Side-chain replacements in a minibinder against a PIN domain protein

The starting design is a helical minibinder of 94 residues, modelled against a PIN domain-containing protein from Pseudomonadota. Nothing here has been measured: every structure and every effect on binding comes from computational prediction.

Target sequence: MRLLISDANILIDMEAGALMETLFQLPMQFGIPDLLYYEEIEPGSPGLEDLGLQVMEVSGDFVAYAEQLPGQHNHLLPAKSGPKPSYNDYLALALAKQETCTLLTGDANLRIVANKEHVNVMGTIGLLIST

Starting design: MEIEEKAEEIKEKVKRIAEKEIKELEKEGVDEEELLEKLNKLKKQIVEYLIEISKLYEEGEISEEEYRKIYKLLIVAYRRVRYMIYKVEALMRQ

Predicted structure:
């Protein structure tokens, strides 16, 4: 079963739309960084591990990698594309690179950075088409 | 110095700073720029230790159990220091 690394916003939007169980019924596995999960997801959605969400460790090399990304990319992003990616968005990208997995995100700026970092990206519509 | 001892030391240092400096941020007299510099230095140290335990594990110098124990200590410290940096930076933007 294919593993996708999700950003926080995908999971938050699925919860808000009452689509979380539908997401986990897809023939996919979903992972997120441990740092992101405990900060943004667990407080509002603590049962996701029981549905199959993989809470994954980010190694020290990839924590360091994630910390460099804002300085390398934020000043190059189009101002009109929305806010800069958060540190947790960059952790999700770093985990996707660590695991050599596709990053699941709907954020335009994070997609721009992921492409420059040679990480494949999929949005929610792409996820539905691929099943 | 054993990497586990270093991880325990930095976790306790971050904890003491969080308890002392957080209470004092609401009082006049805290040098926010100096605190931020201290926190960024600690964050850099924690990341360096995270890198070090990955290398030690890859080289077979620590077990998976030792690696996971130290990783958890460092991640707790890392989360705390990132949170404190966020708070200090937010206050400085006012």
């Amino acid at each position: 079963m294919r593993l996708l690394i999700s950003d926080a916003n995908i999971l938050i939007d699925m919860e808000a739309g009452a689509l979380m169980e539908t997401l986990f019924q897809l023939p996919m596995q979903f992972g997120i960084p441990d740092l992101l999960y405990y900060e943004e997801i667990e407080p509002g959605s603590p049962g996701l591990e029981d549905l199959g969400l993989q809470v994954m460790e980010v190694s020290g090399d990839f924590v360091a990698y994630a910390e460099q990304l804002p300085g390398q990319h934020n000043h190059l992003l189009p101002a009109k594309s929305g806010p800069k990616p958060s540190y947790n968005d960059y952790l999700a990208l770093a985990l996707a690179k660590q695991e050599t997995c596709t990053l699941l995100t709907g954020d335009a700026n994070l997609r721009i950075v992921a492409n420059k970092e040679h990480v494949n990206v999929m949005g929610t519509i792409g996820l539905l088409i691929s099943t | 110095m054993e990497i586990e001892e270093k991880a325990e030391e930095i976790k306790e240092k971050v904890k003491r700073i969080a308890e002392k400096e957080i209470k004092e941020l609401e009082k006049e007299g805290v040098d926010e720029e100096e605190l931020l510099e201290k926190l960024n230095k600690l964050k850099k140290q924690i990341v360096e230790y995270l890198i070090e335990i990955s290398k030690l594990y890859e080289e077979g110098e620590i077990s998976e159990e030792e690696y996971r124990k130290i990783y958890k200590l460092l991640i707790v410290a890392y989360r705390r220091v990132r949170y404190m940096i966020y708070k200090v930076e937010a206050l400085m933007r006012q």

The binder meets the target with its second and third helices. On the second, Lys43 forms a salt bridge with target Glu67, while Val47, Leu50 and Ile51 cover the target helix running from Gly60 to Ala64. On the third, Arg68 and Arg82 pair with target Glu57 and Glu39, and Tyr71 hydrogen-bonds to target Asp34 and the backbone of Val58. Binder Ile75, Tyr78 and Arg79 gather around target Leu35, with Tyr78 also reaching target Val63, Glu67 and Tyr87.

Each mutant is built from the best design so far, called the parent sequence, and compared with it.

Mutant 1. S54D+Y71R+R82H is predicted to perform better against the target than the parent sequence. Binder Ser54 only grazes the target, whereas Asp54 hydrogen-bonds to the backbone of target Gly60. Arg71 keeps the tyrosine's contacts with target Glu57 and the Val58 backbone, and turns the hydrogen bond with Asp34 into a salt bridge, a natural fit for this acidic patch. His82 stays against target Tyr87 but trades the arginine's salt bridge to Glu39 for a hydrogen bond to Glu67. Any of these could contribute, and all three replacements are carried forward.

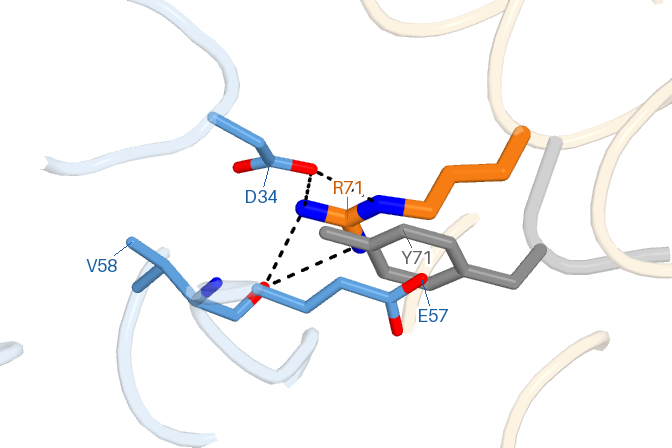
Y71R beside target Asp34, Glu57 and Val58, with the old side chain in gray, the new one in orange and target residues in blue. Each close-up shows one of several predicted models, with close polar atoms joined by dashes; the text counts only contacts that most of the models share.

Mutant 2. The affinity of R68K+I70V+I75V is estimated to be far lower than that of the parent sequence. Binder positions 68 and 70 have no lasting contact with the target before or after. Val75 still touches target Leu35, as the isoleucine does, and also meets Asp34. Nearby, binder Tyr78 and His82 both lose their hydrogen bonds to target Glu67, and Arg79 leaves target Glu39. Shorter side chains may let the helix settle differently, but no single replacement can be blamed, and none is kept.

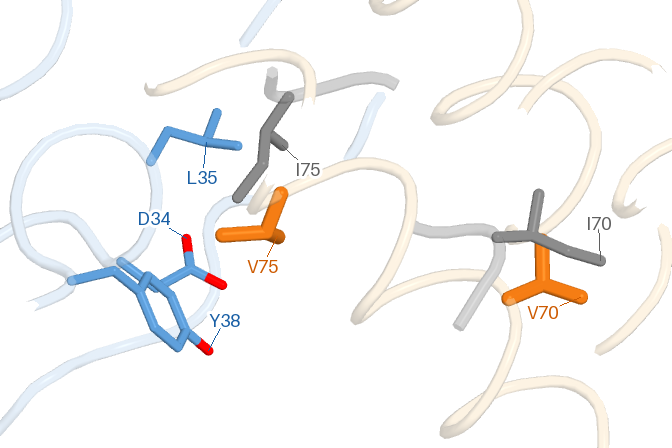
I75V and I70V, shown with target Asp34, Leu35 and Tyr38.

Mutant 3. With K72R, affinity will probably stay put. Binder Lys72 makes no persistent contact, while the arginine reaches target Tyr38. Binder Arg68 also gains a salt bridge to target Glu57, and Arg79 a hydrogen bond to target Asn88. A longer tally of contacts does not always mean a better prediction, and the parent sequence stands.

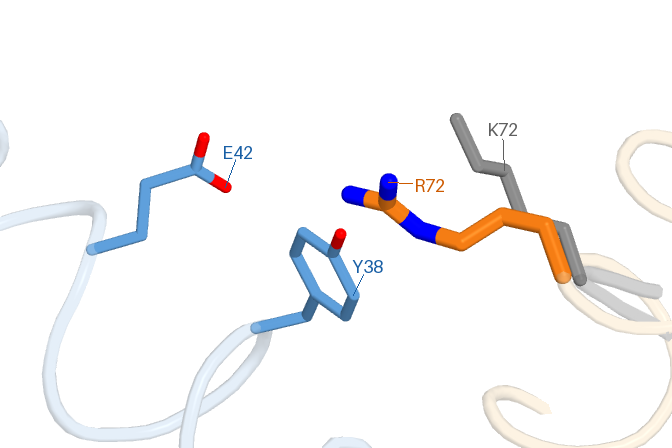
K72R with target Tyr38 and Glu42.

Mutant 4. E32Y is expected to keep the affinity of the parent sequence. Position 32, on the binder's second helix, is away from the target with either side chain, which probably explains why exchanging an acid for an aromatic ring matters so little. Elsewhere, binder Tyr67 comes against target Glu57 and Arg79 eases off target Leu35. The replacement is not adopted.

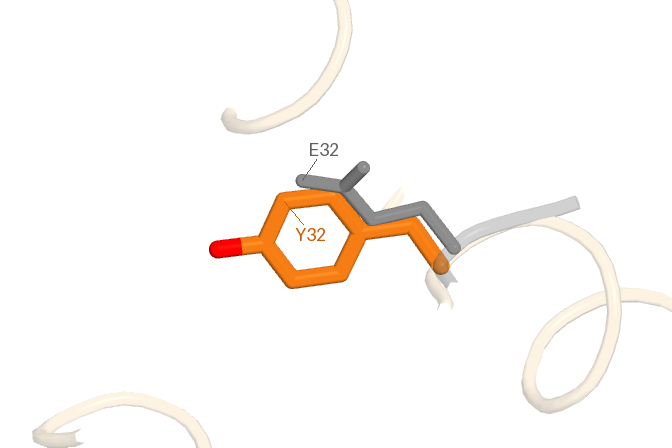
E32Y, with no target residue near enough to be drawn.

Mutant 5. The read on V76I is probably no real difference in predicted affinity. Binder position 76 adjoins the contacting Ile75, but successive residues in a helix point in different directions, and neither valine nor isoleucine engages the target consistently. The extra carbon apparently has nothing to do, so Val76 stays.

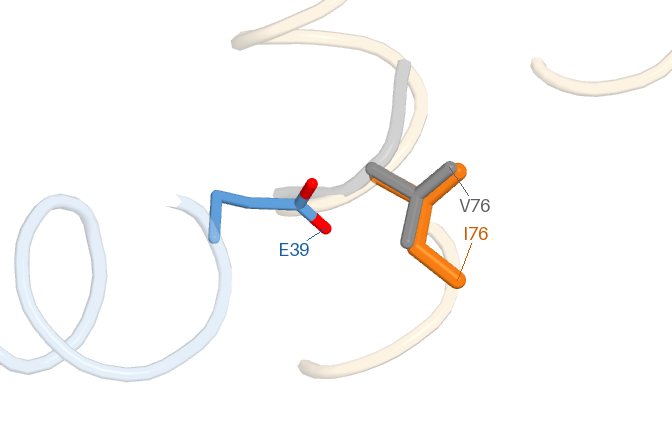
V76I with target Glu39.

Mutant 6. Under L50F, predicted affinity goes up. Leu50, on the binder's second helix, rests against target Val63, whereas the phenylalanine lightly brushes Leu35, Gly60 and Val63. Binder Arg79 meanwhile gains contacts with target Glu40 and Tyr87 and a hydrogen bond to Asn88. The ring's own contacts are too faint to explain the gain, though its bulk may help seat the binder over this nonpolar patch. Phe50 joins the parent sequence.

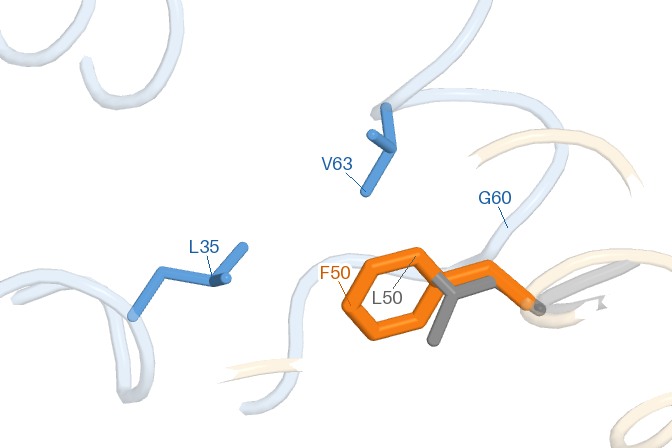
L50F with target Leu35, Gly60 and Val63.

Mutant 7. Against the target, E24K+F50L+A90V is modelled as performing worse than the parent sequence. Binder positions 24 and 90 stay clear of the interface. Leu50 returns to target Val63, and binder Arg79 loses its contact with target Glu40 and its hydrogen bonds to Asn88 and the Leu35 backbone. Since L50F alone is favorable, undoing it is the likeliest cause. The mutant is set aside.

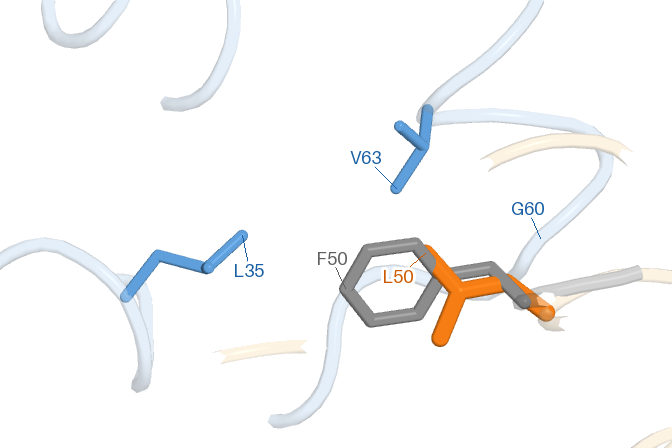
F50L with target Leu35, Gly60 and Val63.

Mutant 8. The estimated affinity of H82V is lower than that of the parent sequence. Valine, on the binder's third helix, still touches target Tyr87 but cannot make the histidine's hydrogen bond to target Glu67. Binder Tyr78 also loses target Leu35, and Arg79 loses target Tyr87, although Arg68 pairs with target Glu57. This lone replacement suggests that a compact polar ring suits the spot better than a small nonpolar branch. His82 is retained.

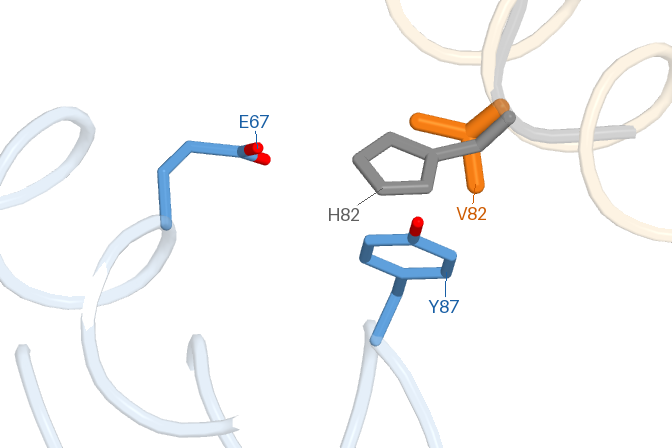
H82V with target Glu67 and Tyr87.

Mutant 9. With K20V+F50L+R93A, affinity will probably decrease. Binder positions 20 and 93 lie outside the interface, while Leu50 again settles on target Val63. Binder Arg79 gives up its salt bridge to target Glu40 and its hydrogen bond to the Leu35 backbone. Seeing F50L fare the same way with different companions strengthens the case for phenylalanine, which stays.

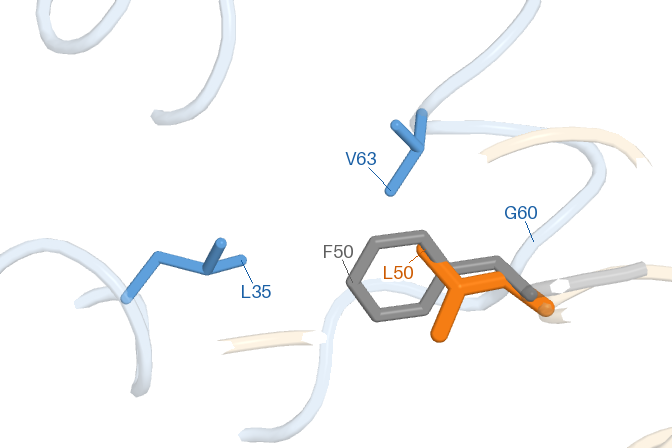
F50L, shown with target Leu35, Gly60 and Val63.

Mutant 10. I51Y+I75M+H82Y is predicted to lose a great deal of affinity. In the parent sequence, binder Ile51 lies on target Gly60, Ile75 on target Asp34 and Leu35, and His82 between target Glu67 and Tyr87. The mutant cannot be placed reliably on the target, so its contacts are unknown. Two bulkier rings and a longer, more flexible methionine may disturb a close fit, but their effects cannot be separated. None is carried forward.

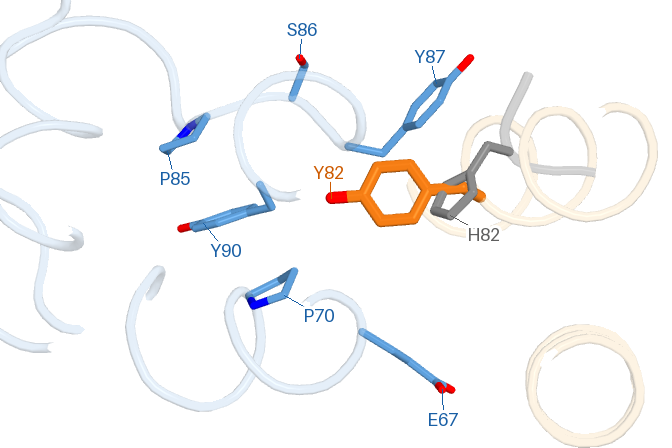
H82Y with target Glu67, Pro70, Pro85, Ser86, Tyr87 and Tyr90.

Mutant 11. For R71Q+Y78W+R79L, the read is a probable large loss of affinity. No trustworthy binding arrangement emerges here either. Glutamine removes the charge that pairs binder Arg71 with target Asp34 and Glu57. Tryptophan enlarges Tyr78, which sits among target Leu35, Val63, Glu67, Tyr87 and Leu91, and leucine cannot reproduce Arg79's polar bonds to target Glu40, Tyr87 and Asn88. Which change matters most is unresolved, and the parent sequence is unchanged.

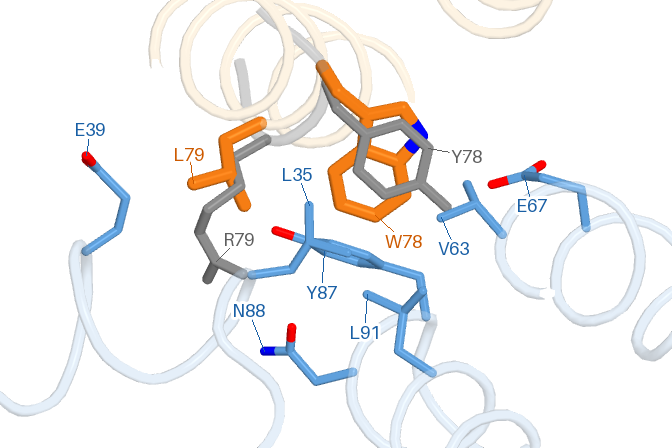
R79L and Y78W, laid onto the parent sequence's pose, with target Leu35, Glu39, Val63, Glu67, Tyr87, Asn88 and Leu91.

Mutant 12. Under R79P, predicted affinity holds steady. Proline keeps only a contact with target Glu39, giving up the arginine's salt bridge and hydrogen bonds, and it usually strains a helix as well. Binder Phe50 presses more firmly on target Leu35 and Val63, and Arg68 pairs with target Glu57, which may compensate. The contacts do not fully explain this tolerance, but Arg79's network appears dispensable, making it a doubtful explanation for the benefit of Phe50. With nothing gained, Arg79 stays.

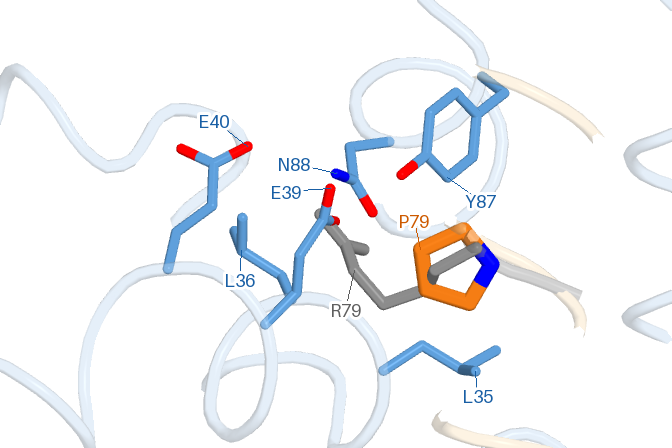
R79P with target Leu35, Leu36, Glu39, Glu40, Tyr87 and Asn88.

Mutant 13. Against the target, K69E is predicted to perform on par with the parent sequence. Binder position 69 has no regular partner on the target with either charge, although neighboring Arg68 picks up its salt bridge to target Glu57. A charge reversal seems harmless when the side chain stays off the acidic surface. The replacement is not kept.

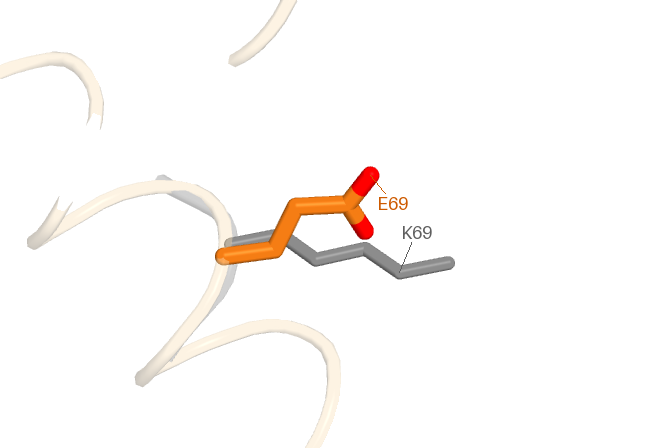
K69E, with no target residue close enough to be shown.

Mutant 14. The affinity of Y78I is estimated to be close to that of the parent sequence. Isoleucine only skims target Leu35, Val63, Glu67 and Tyr87, losing the tyrosine's contact with Leu91 and its hydrogen bond to Glu67. Binder Val47 shifts from target Val63 to Glu67, Phe50 leans on Val63 and His82 closes on Glu67, while Arg79 leaves target Tyr87. The neighbors may be making up for the smaller side chain. Tyr78 is retained, though it too appears replaceable.

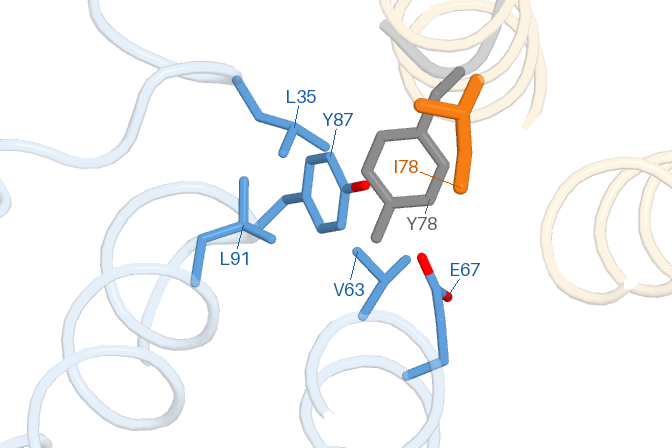
Y78I with target Leu35, Val63, Glu67, Tyr87 and Leu91.

Mutant 15. With Y67L+R71E+H82V, affinity will probably decrease sharply. The model finds no dependable placement for this mutant. Leucine cannot make binder Tyr67's hydrogen bond to target Glu57, and a glutamate at binder position 71 would face target Asp34 and Glu57 with a like charge. H82V is already unfavorable alone, but less severely. Repulsion at position 71 is a plausible added cause, though it is not isolated. The mutant is discarded.

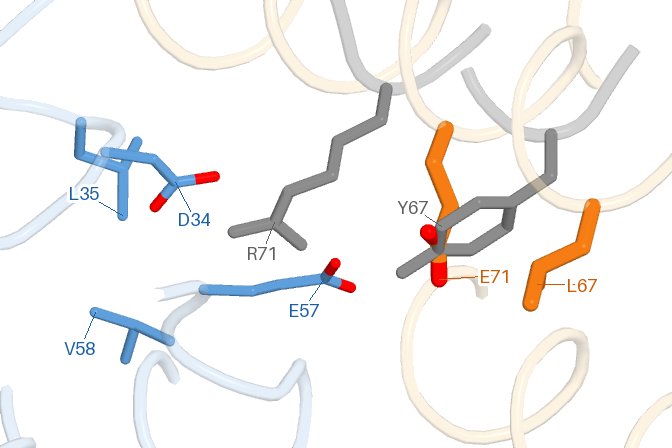
R71E and Y67L, laid onto the parent sequence's pose, with target Asp34, Leu35, Glu57 and Val58.

Mutant 16. K27N+E59K+H82R is expected to lose affinity. Binder positions 27 and 59 do not engage the target. Arg82 keeps the contact with target Tyr87 and forms a salt bridge to Glu67, yet binder Tyr78 loses target Leu35, and Arg79 loses contact with target Glu40 and Tyr87. The longer side chain may unsettle its neighbors, although the remote replacements could also contribute. The parent sequence stands.

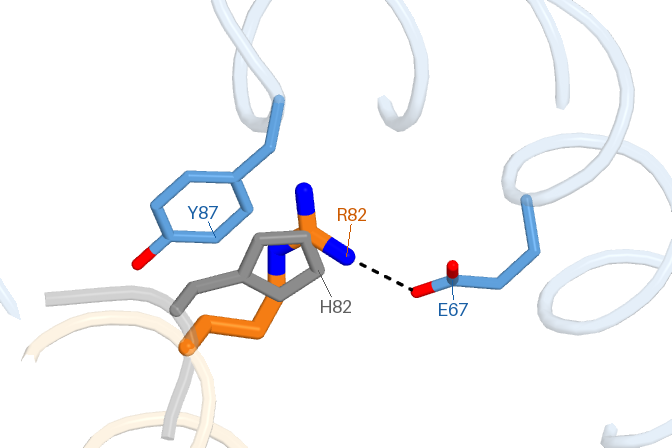
H82R with target Glu67 and Tyr87.

The best design overall is mutant 6, which carries L50F+S54D+Y71R+R82H. It is predicted to bind far better than the starting design, with a confidently modelled interface.

Final design: MEIEEKAEEIKEKVKRIAEKEIKELEKEGVDEEELLEKLNKLKKQIVEYFIEIDKLYEEGEISEEEYRKIRKLLIVAYRRVHYMIYKVEALMRQ

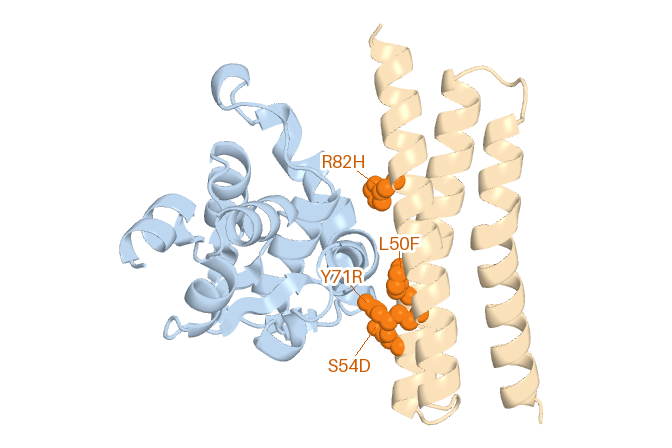
The whole final complex, with the target in pale blue, the binder in pale orange and the side chains that differ from the start as orange spheres.

The predictions favor a binder that covers the target's nonpolar patch around Leu35 and Val63 and offers polar partners to the acids on either side. On one side, they favor arginine at binder position 71, facing target Asp34 and Glu57, with Tyr67 alongside. Both mutants that remove this arginine fare much worse, although each carries other replacements. On the other side, they favor histidine at position 82, hydrogen-bonded to target Glu67 and resting on Tyr87, with binder Lys43 also pairing with Glu67.

Between these, phenylalanine is preferred to leucine at binder position 50, while Val47, Ile51 and Ile75 provide nonpolar cover. Binder Asp54 bonds to the target Gly60 backbone, but it sits near the like charge of target Glu57 and is never tested alone. Binder positions 78 and 79 make extensive contacts, yet each tolerates a smaller residue, and single replacements at 32, 69, 72 and 76 bring no predicted gain. The predictions argue against valine at 82, a return to leucine at 50 and, less certainly, a neutral or acidic residue at 71 or several bulkier side chains introduced into the interface at once.